Designing a minibinder against a thioredoxin domain-containing protein

The target was a thioredoxin domain-containing protein from Bacteroidota.

Target sequence: MKYLVIILLALFASCNKGVKDEVSIHEETTILQEGSKMTSETLSNQNIVKVVDYNALAPLLAKQNDTTYVVNFWATWCKPCIKELPAFEKLGKTYISDKVKVILVSLDFPDKLTSQVLPFIEKNQIESDVILLDDADANSWIPAIDETWSGAIPATIIYNKNKRTFYERSFTYQELEKEVKSIL

Starting binder sequence: QTEREKAGDKIEELKDRYMEQYGDTDDDDVRDFASRILGLIDTAYEQGDLQFAGFMFKLIESFLQ

All structures and binding outcomes described here were predicted by computation, and none was measured.

Variant 1. With I37M/L59A, predicted affinity fell far below that of the starting design, which served as the first reference. Binder I37, in helix 2, had rested against target F109, and binder L59, in helix 3, against target W77 and I153. The variant could not be placed reliably on the target. Alanine removes most of leucine's nonpolar side chain, a plausible cause, although the two replacements were not separated.

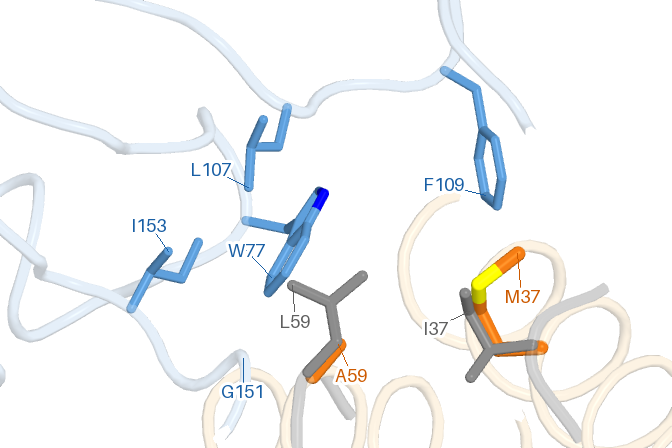
I37M/L59A overlaid on the reference pose near target W77, F109 and I153, with old side chains gray, new ones orange and target residues blue. Each close-up shows one of several predicted models, with close polar atoms joined by dashes; some don't hold up in repeat predictions, and the text doesn't count them.

Variant 2. D29A/F52L brought a large predicted loss. Binder D29, in helix 2, had only grazed target K112 and Q116, whereas F52, in helix 3, had lain against target A138 and N139, with a backbone hydrogen bond to the latter. No dependable binding pose emerged. Leucine may have been a poor substitute for the broad, flat ring.

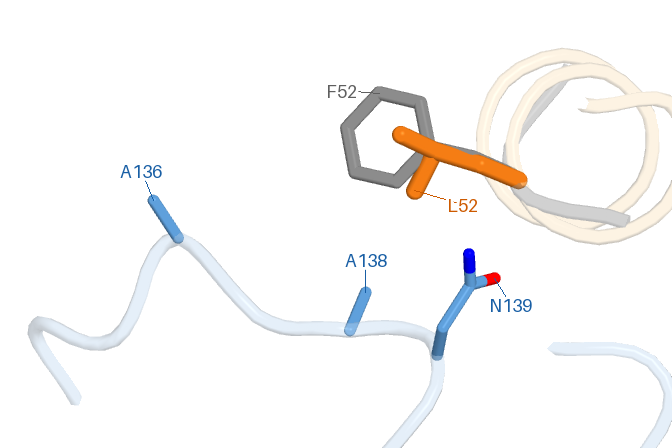
F52L overlaid on the reference pose, beside target A136, A138 and N139.

Variant 3. The R36W/D49Q variant was expected to be a much weaker binder. Binder R36, in helix 2, had leaned on target F109 and formed a salt bridge with D111, despite the target's similarly charged K112 nearby. Binder loop residue D49 had hydrogen-bonded to target N139. The new contacts were uncertain, but tryptophan cannot form a salt bridge, which may have contributed.

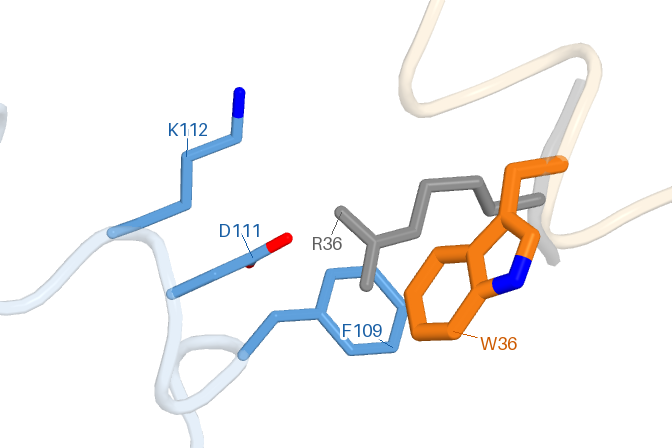
R36W superimposed on the reference pose, with target F109, D111 and K112.

Variant 4. For F52D/F55H, predicted affinity dropped steeply. Both binder rings had covered target A138 and N139, and F55, also in helix 3, had reached target I142, P143 and S150. The variant had no convincing placement. Introducing a charge and a smaller, more polar ring probably made this surface harder to bury away from water.

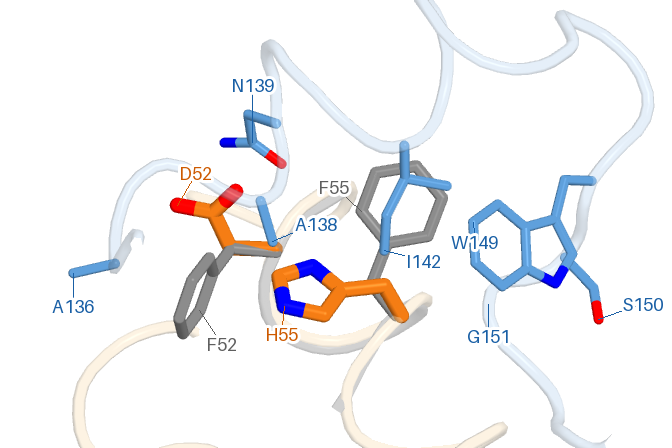
F52D/F55H overlaid on the reference pose, with target A138, N139, I142 and S150.

Variant 5. F33M/D49N resulted in a large predicted loss. From helix 2, binder F33 had spanned the target's aromatic W77 and F109, while binder D49 had bonded to target N139. Methionine gives up ring-to-ring packing, and asparagine removes a charge. Either could have mattered, and the modelled complex was too uncertain to distinguish them.

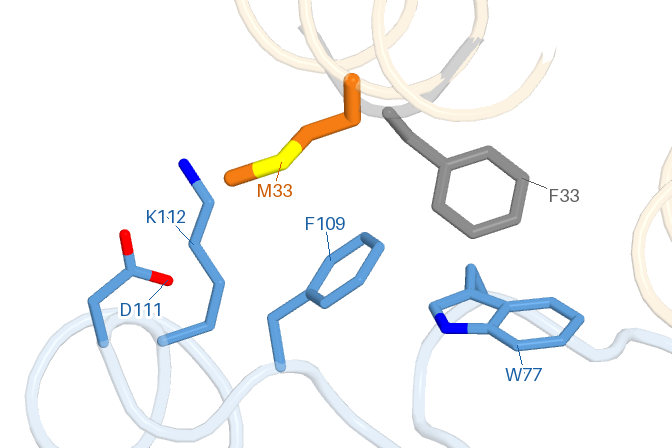
F33M laid onto the reference pose, near target W77 and F109.

Variant 6. With Q51K/Q65A, predicted affinity rose, and this variant became the reference. Binder Q51, in helix 3, had touched and hydrogen-bonded to target N139. K51 kept the packing and bonded to that residue's backbone, where a carbonyl oxygen could suit lysine's charged tip. The binder's terminal position 65 had no persistent contact before or after. The contacts thus pointed toward K51 without isolating it, and both replacements were carried forward.

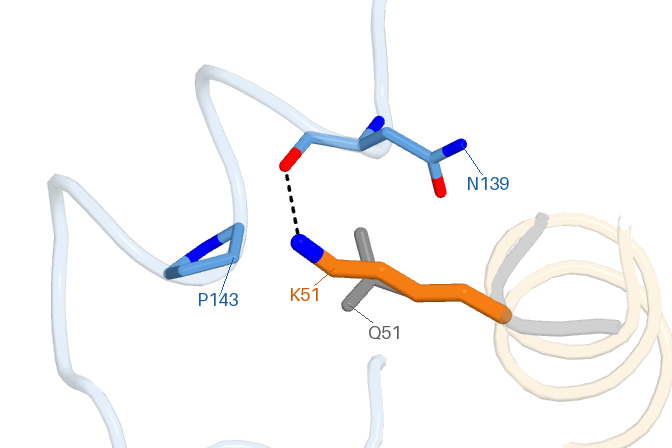
Q51K beside target N139 and P143.

Variant 7. Adding R36N/F63W to the new reference sent predicted affinity sharply down. Binder R36 had engaged target F109 and D111, and F63, in helix 3, had met target W77. No reliable pose was found. Short, neutral asparagine could not preserve the salt bridge to target D111, and tryptophan may have been too bulky for the space at binder position 63.

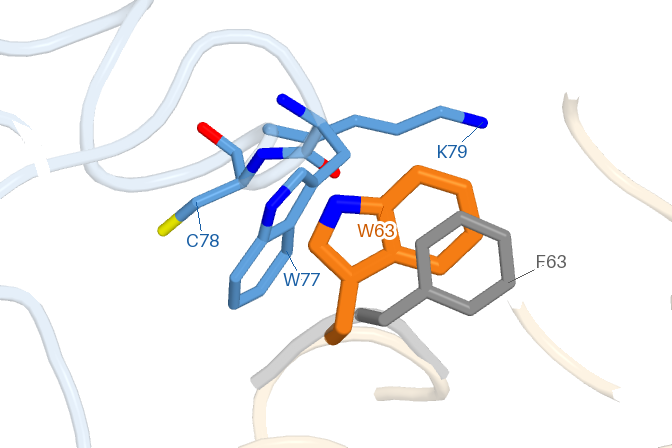
F63W overlaid on the reference pose, with target W77, C78 and K79.

Variant 8. I37M/F55Y gave a predicted gain, and both replacements joined the reference. Binder M37 still lay against target F109, and Y55 retained the packing with target A138, N139, I142, P143 and S150. Elsewhere, binder A65 came to rest on target P80. Flexible methionine or tyrosine's added hydroxyl may have improved the fit, but the unchanged partners left the cause unclear. Since M37 was tolerated here, L59A became the likelier source of the loss in variant 1.

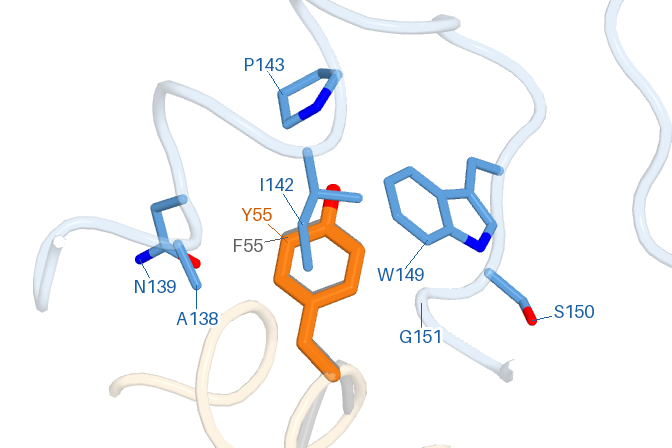
F55Y among target A138, N139, I142, P143 and S150.

Variant 9. D29N/A65I was expected to make a weaker binder than the updated reference. Binder D29 by now hydrogen-bonded to target Q116, and N29 did the same, but I65 lacked the contact that A65 had made with target P80. The larger, branched side chain may have fitted the binder's end less well, though removing the charge at position 29 could also have contributed.

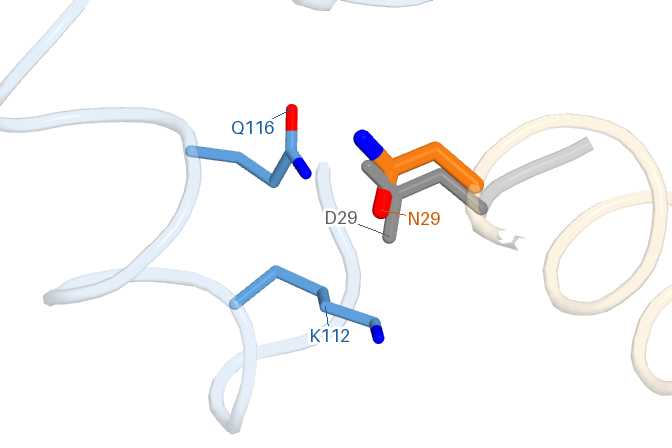
D29N with target K112 and Q116.

Variant 10. After F52Y/L59Q, predicted affinity fell a long way. Binder F52 had sat against target A138 and N139, and L59 against target W77 and I153, but the variant's contacts could not be established. Both replacements added polar groups to nonpolar side chains, and glutamine's amide seemed particularly ill suited to those hydrophobic neighbours.

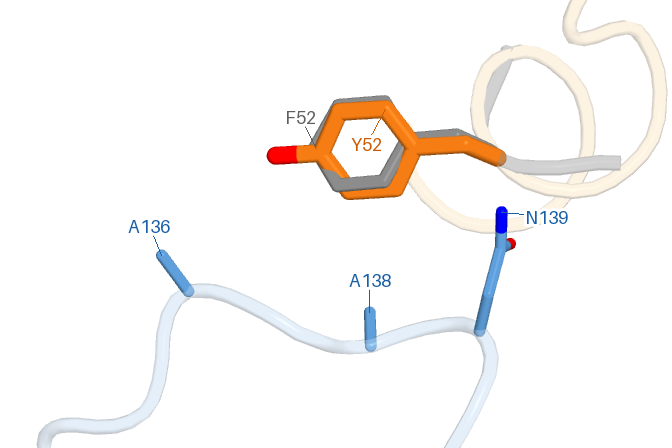
F52Y superimposed on the reference pose, near target A136, A138 and N139.

Variant 11. M56F/L59V produced a large predicted loss. Binder M56, in helix 3, had only brushed target A138, while L59 had reached target W77 and I153. Without a trustworthy pose, the explanation remained tentative. Valine is hydrophobic but may have been too short, and a rigid ring at position 56 may have crowded its surroundings.

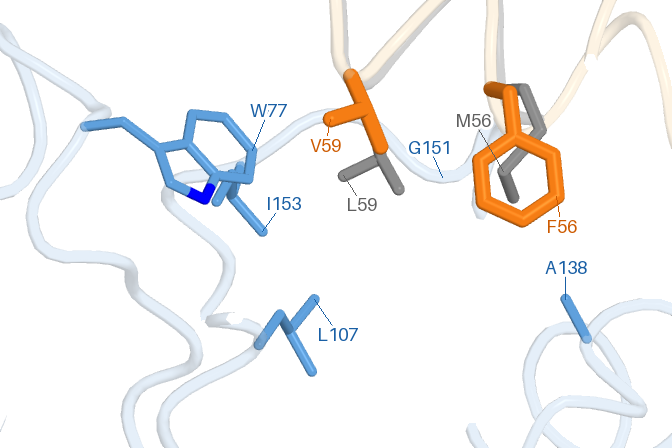
M56F/L59V overlaid on the reference pose, with target W77, A138 and I153.

Variant 12. Predicted affinity fell with M37I/A53L. Binder M37 had touched target F109, but the restored isoleucine held no lasting contact, and binder L59 lost its packing against target I153. Position 53, in helix 3, made no consistent target contact as either residue. The result fitted a preference for methionine at 37 in this background, although L53 could have acted indirectly by shifting the binder's helices.

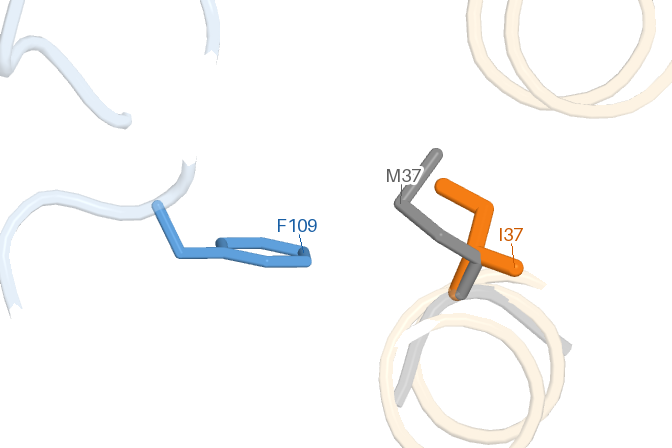
M37I next to target F109.

Variant 13. The S62M/F63V variant was expected to be a far weaker binder. In helix 3, binder S62 had nestled against target I153 and hydrogen-bonded to its backbone, while F63 had contacted target W77. The variant's placement was unresolved. Methionine lacks serine's hydroxyl and valine lacks phenylalanine's reach, so both interactions may have suffered.

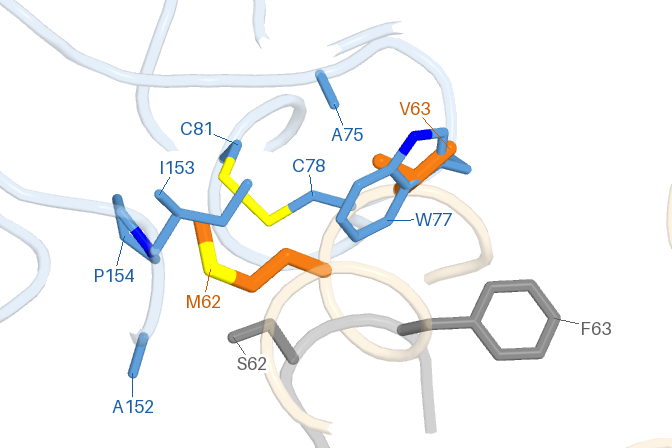
S62M/F63V laid onto the reference pose, with target W77, C78, A152 and I153.

Variant 14. F33I/G54Y led to a predicted loss. Binder I33 kept the contact with target W77 but lost F33's contact with target F109. In helix 3, Y54 packed against target S150, which glycine had scarcely reached. Binder D29 also gained a salt bridge to target K112 and packing against Q116, and binder M37 reached target W77. These additions did not compensate, perhaps because a ring spanning both target aromatics was worth more.

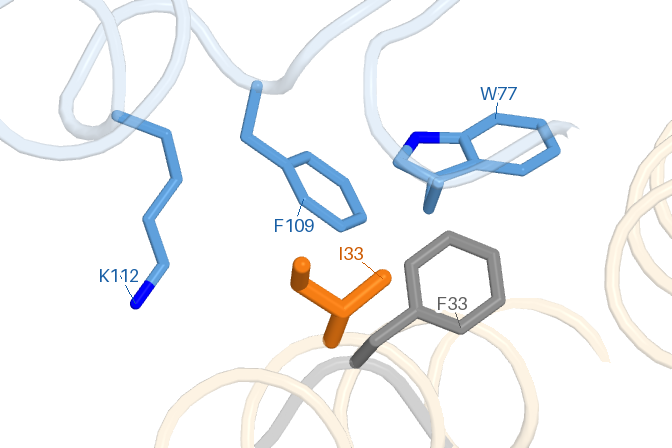
F33I with target W77, F109 and K112.

Variant 15. With D49Y/F63Y, predicted affinity declined steeply. Binder D49 had hydrogen-bonded to target N139, and F63 had rested on target W77. No credible arrangement emerged for the variant. A bulky ring may have disrupted the loop's polar contact, or the extra hydroxyl at position 63 may have been buried without a partner.

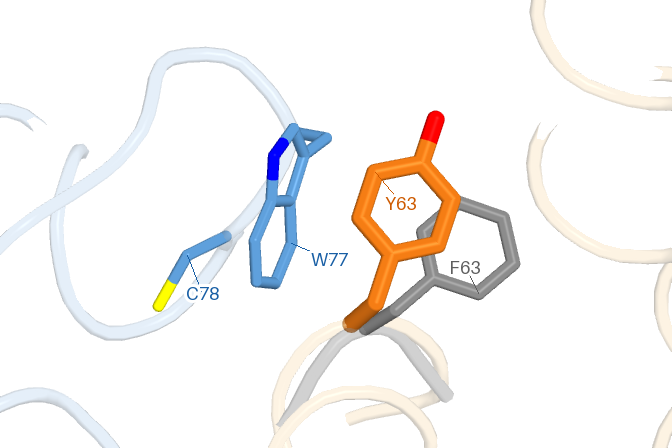
F63Y overlaid on the reference pose, beside target W77 and C78.

Variant 16. D32L/F52V came with a large predicted loss. Binder D32, in helix 2, had formed a salt bridge with target K112, which leucine cannot do. Valine also offered less surface than binder F52 had presented to target A138 and N139. Either change was a plausible cause, but the new pose was too uncertain to interpret.

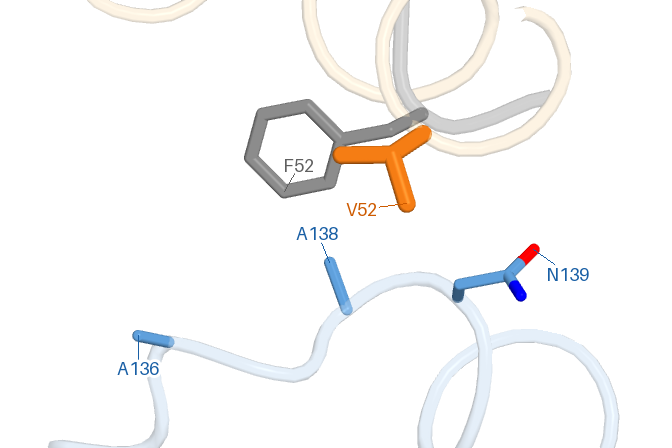
F52V near target A136, A138 and N139.

Variant 17. R36S/D49K was expected to yield a much weaker binder. Serine removed the long, charged binder side chain that had met target F109 and D111. Lysine reversed the charge facing target N139 and exchanged a hydrogen-bond acceptor for a donor. Both may have spoiled the polar pairing, although no reliable structure was available to show it.

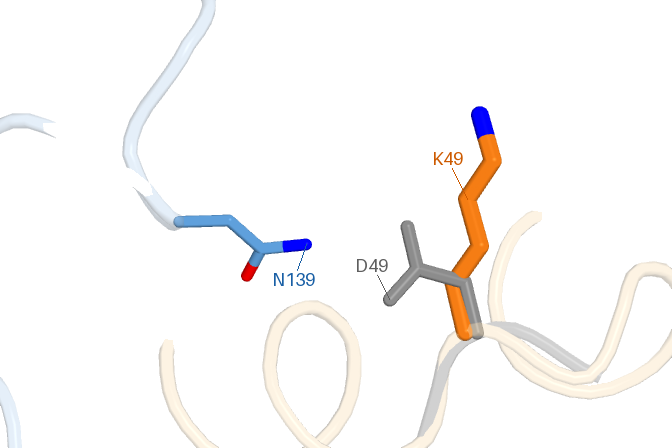
D49K superimposed on the reference pose, next to target N139.

Variant 18. For M56Y/F63I, predicted affinity fell sharply. Binder M56 had made only glancing contact with target A138, and F63 had lain against target W77. The variant could not be positioned with confidence. As in variant 11, a ring at position 56 accompanied a smaller side chain facing target W77, so crowding and lost packing were both possible.

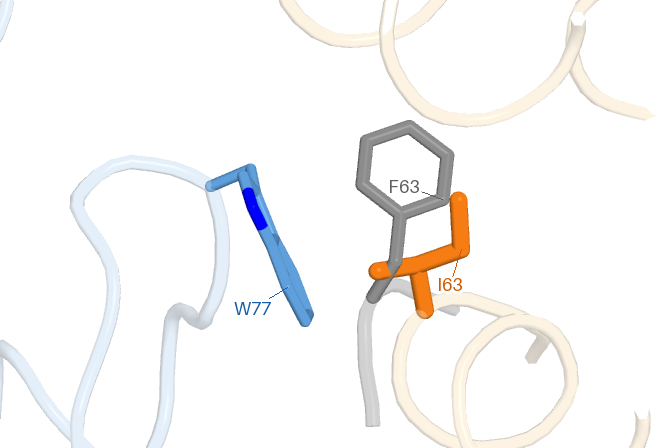
F63I beside target W77.

The best design overall was variant 8, which carried I37M/Q51K/F55Y/Q65A. It was expected to be a far stronger binder than the starting design, and its interface was modelled with confidence.

Final binder sequence: QTEREKAGDKIEELKDRYMEQYGDTDDDDVRDFASRMLGLIDTAYEQGDLKFAGYMFKLIESFLA

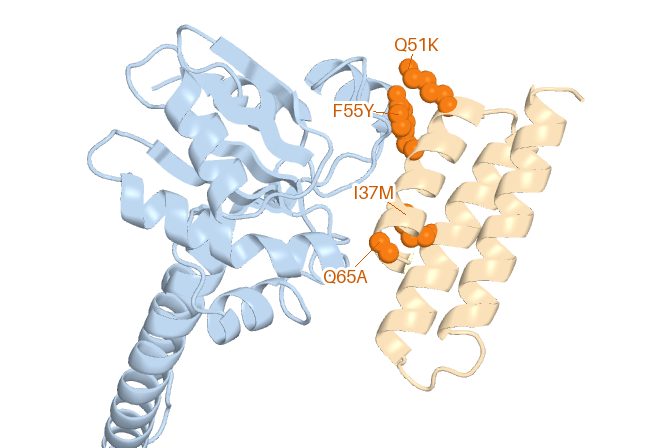
The whole final complex, with the target pale blue, the binder pale orange and the side chains of I37M/Q51K/F55Y/Q65A as orange spheres.

Because replacements always came in pairs, the preferences of single positions remained inferences. The predictions favored nonpolar cover for target W77, F109 and I153, supplied by phenylalanines at binder positions 33 and 63, leucine at 59 and methionine at 37. Around target A138 and N139, they favored the aromatic binder residues F52 and Y55, with Y55 extending to target I142, P143 and S150.

The favored polar contacts paired acidic binder D32 with target K112 and basic binder R36 with target D111. Hydrogen bonds joined binder D49 and K51 to target N139, and the small binder S62 to the backbone of target I153. Binder Y22 and D29 bonded to target K79 and Q116 respectively, binder K58 lay along target S150 to A152, and binder A65 met target P80, though Y22 and K58 were never varied.

The predictions argued against shrinking the binder's hydrophobic side chains at 33, 52, 59 and 63, making 52 or 59 polar, enlarging 63, placing rings at 56, or giving up the charges at 32, 36 and 49. They favored keeping this packing and charge pairing intact while making modest changes in and around it.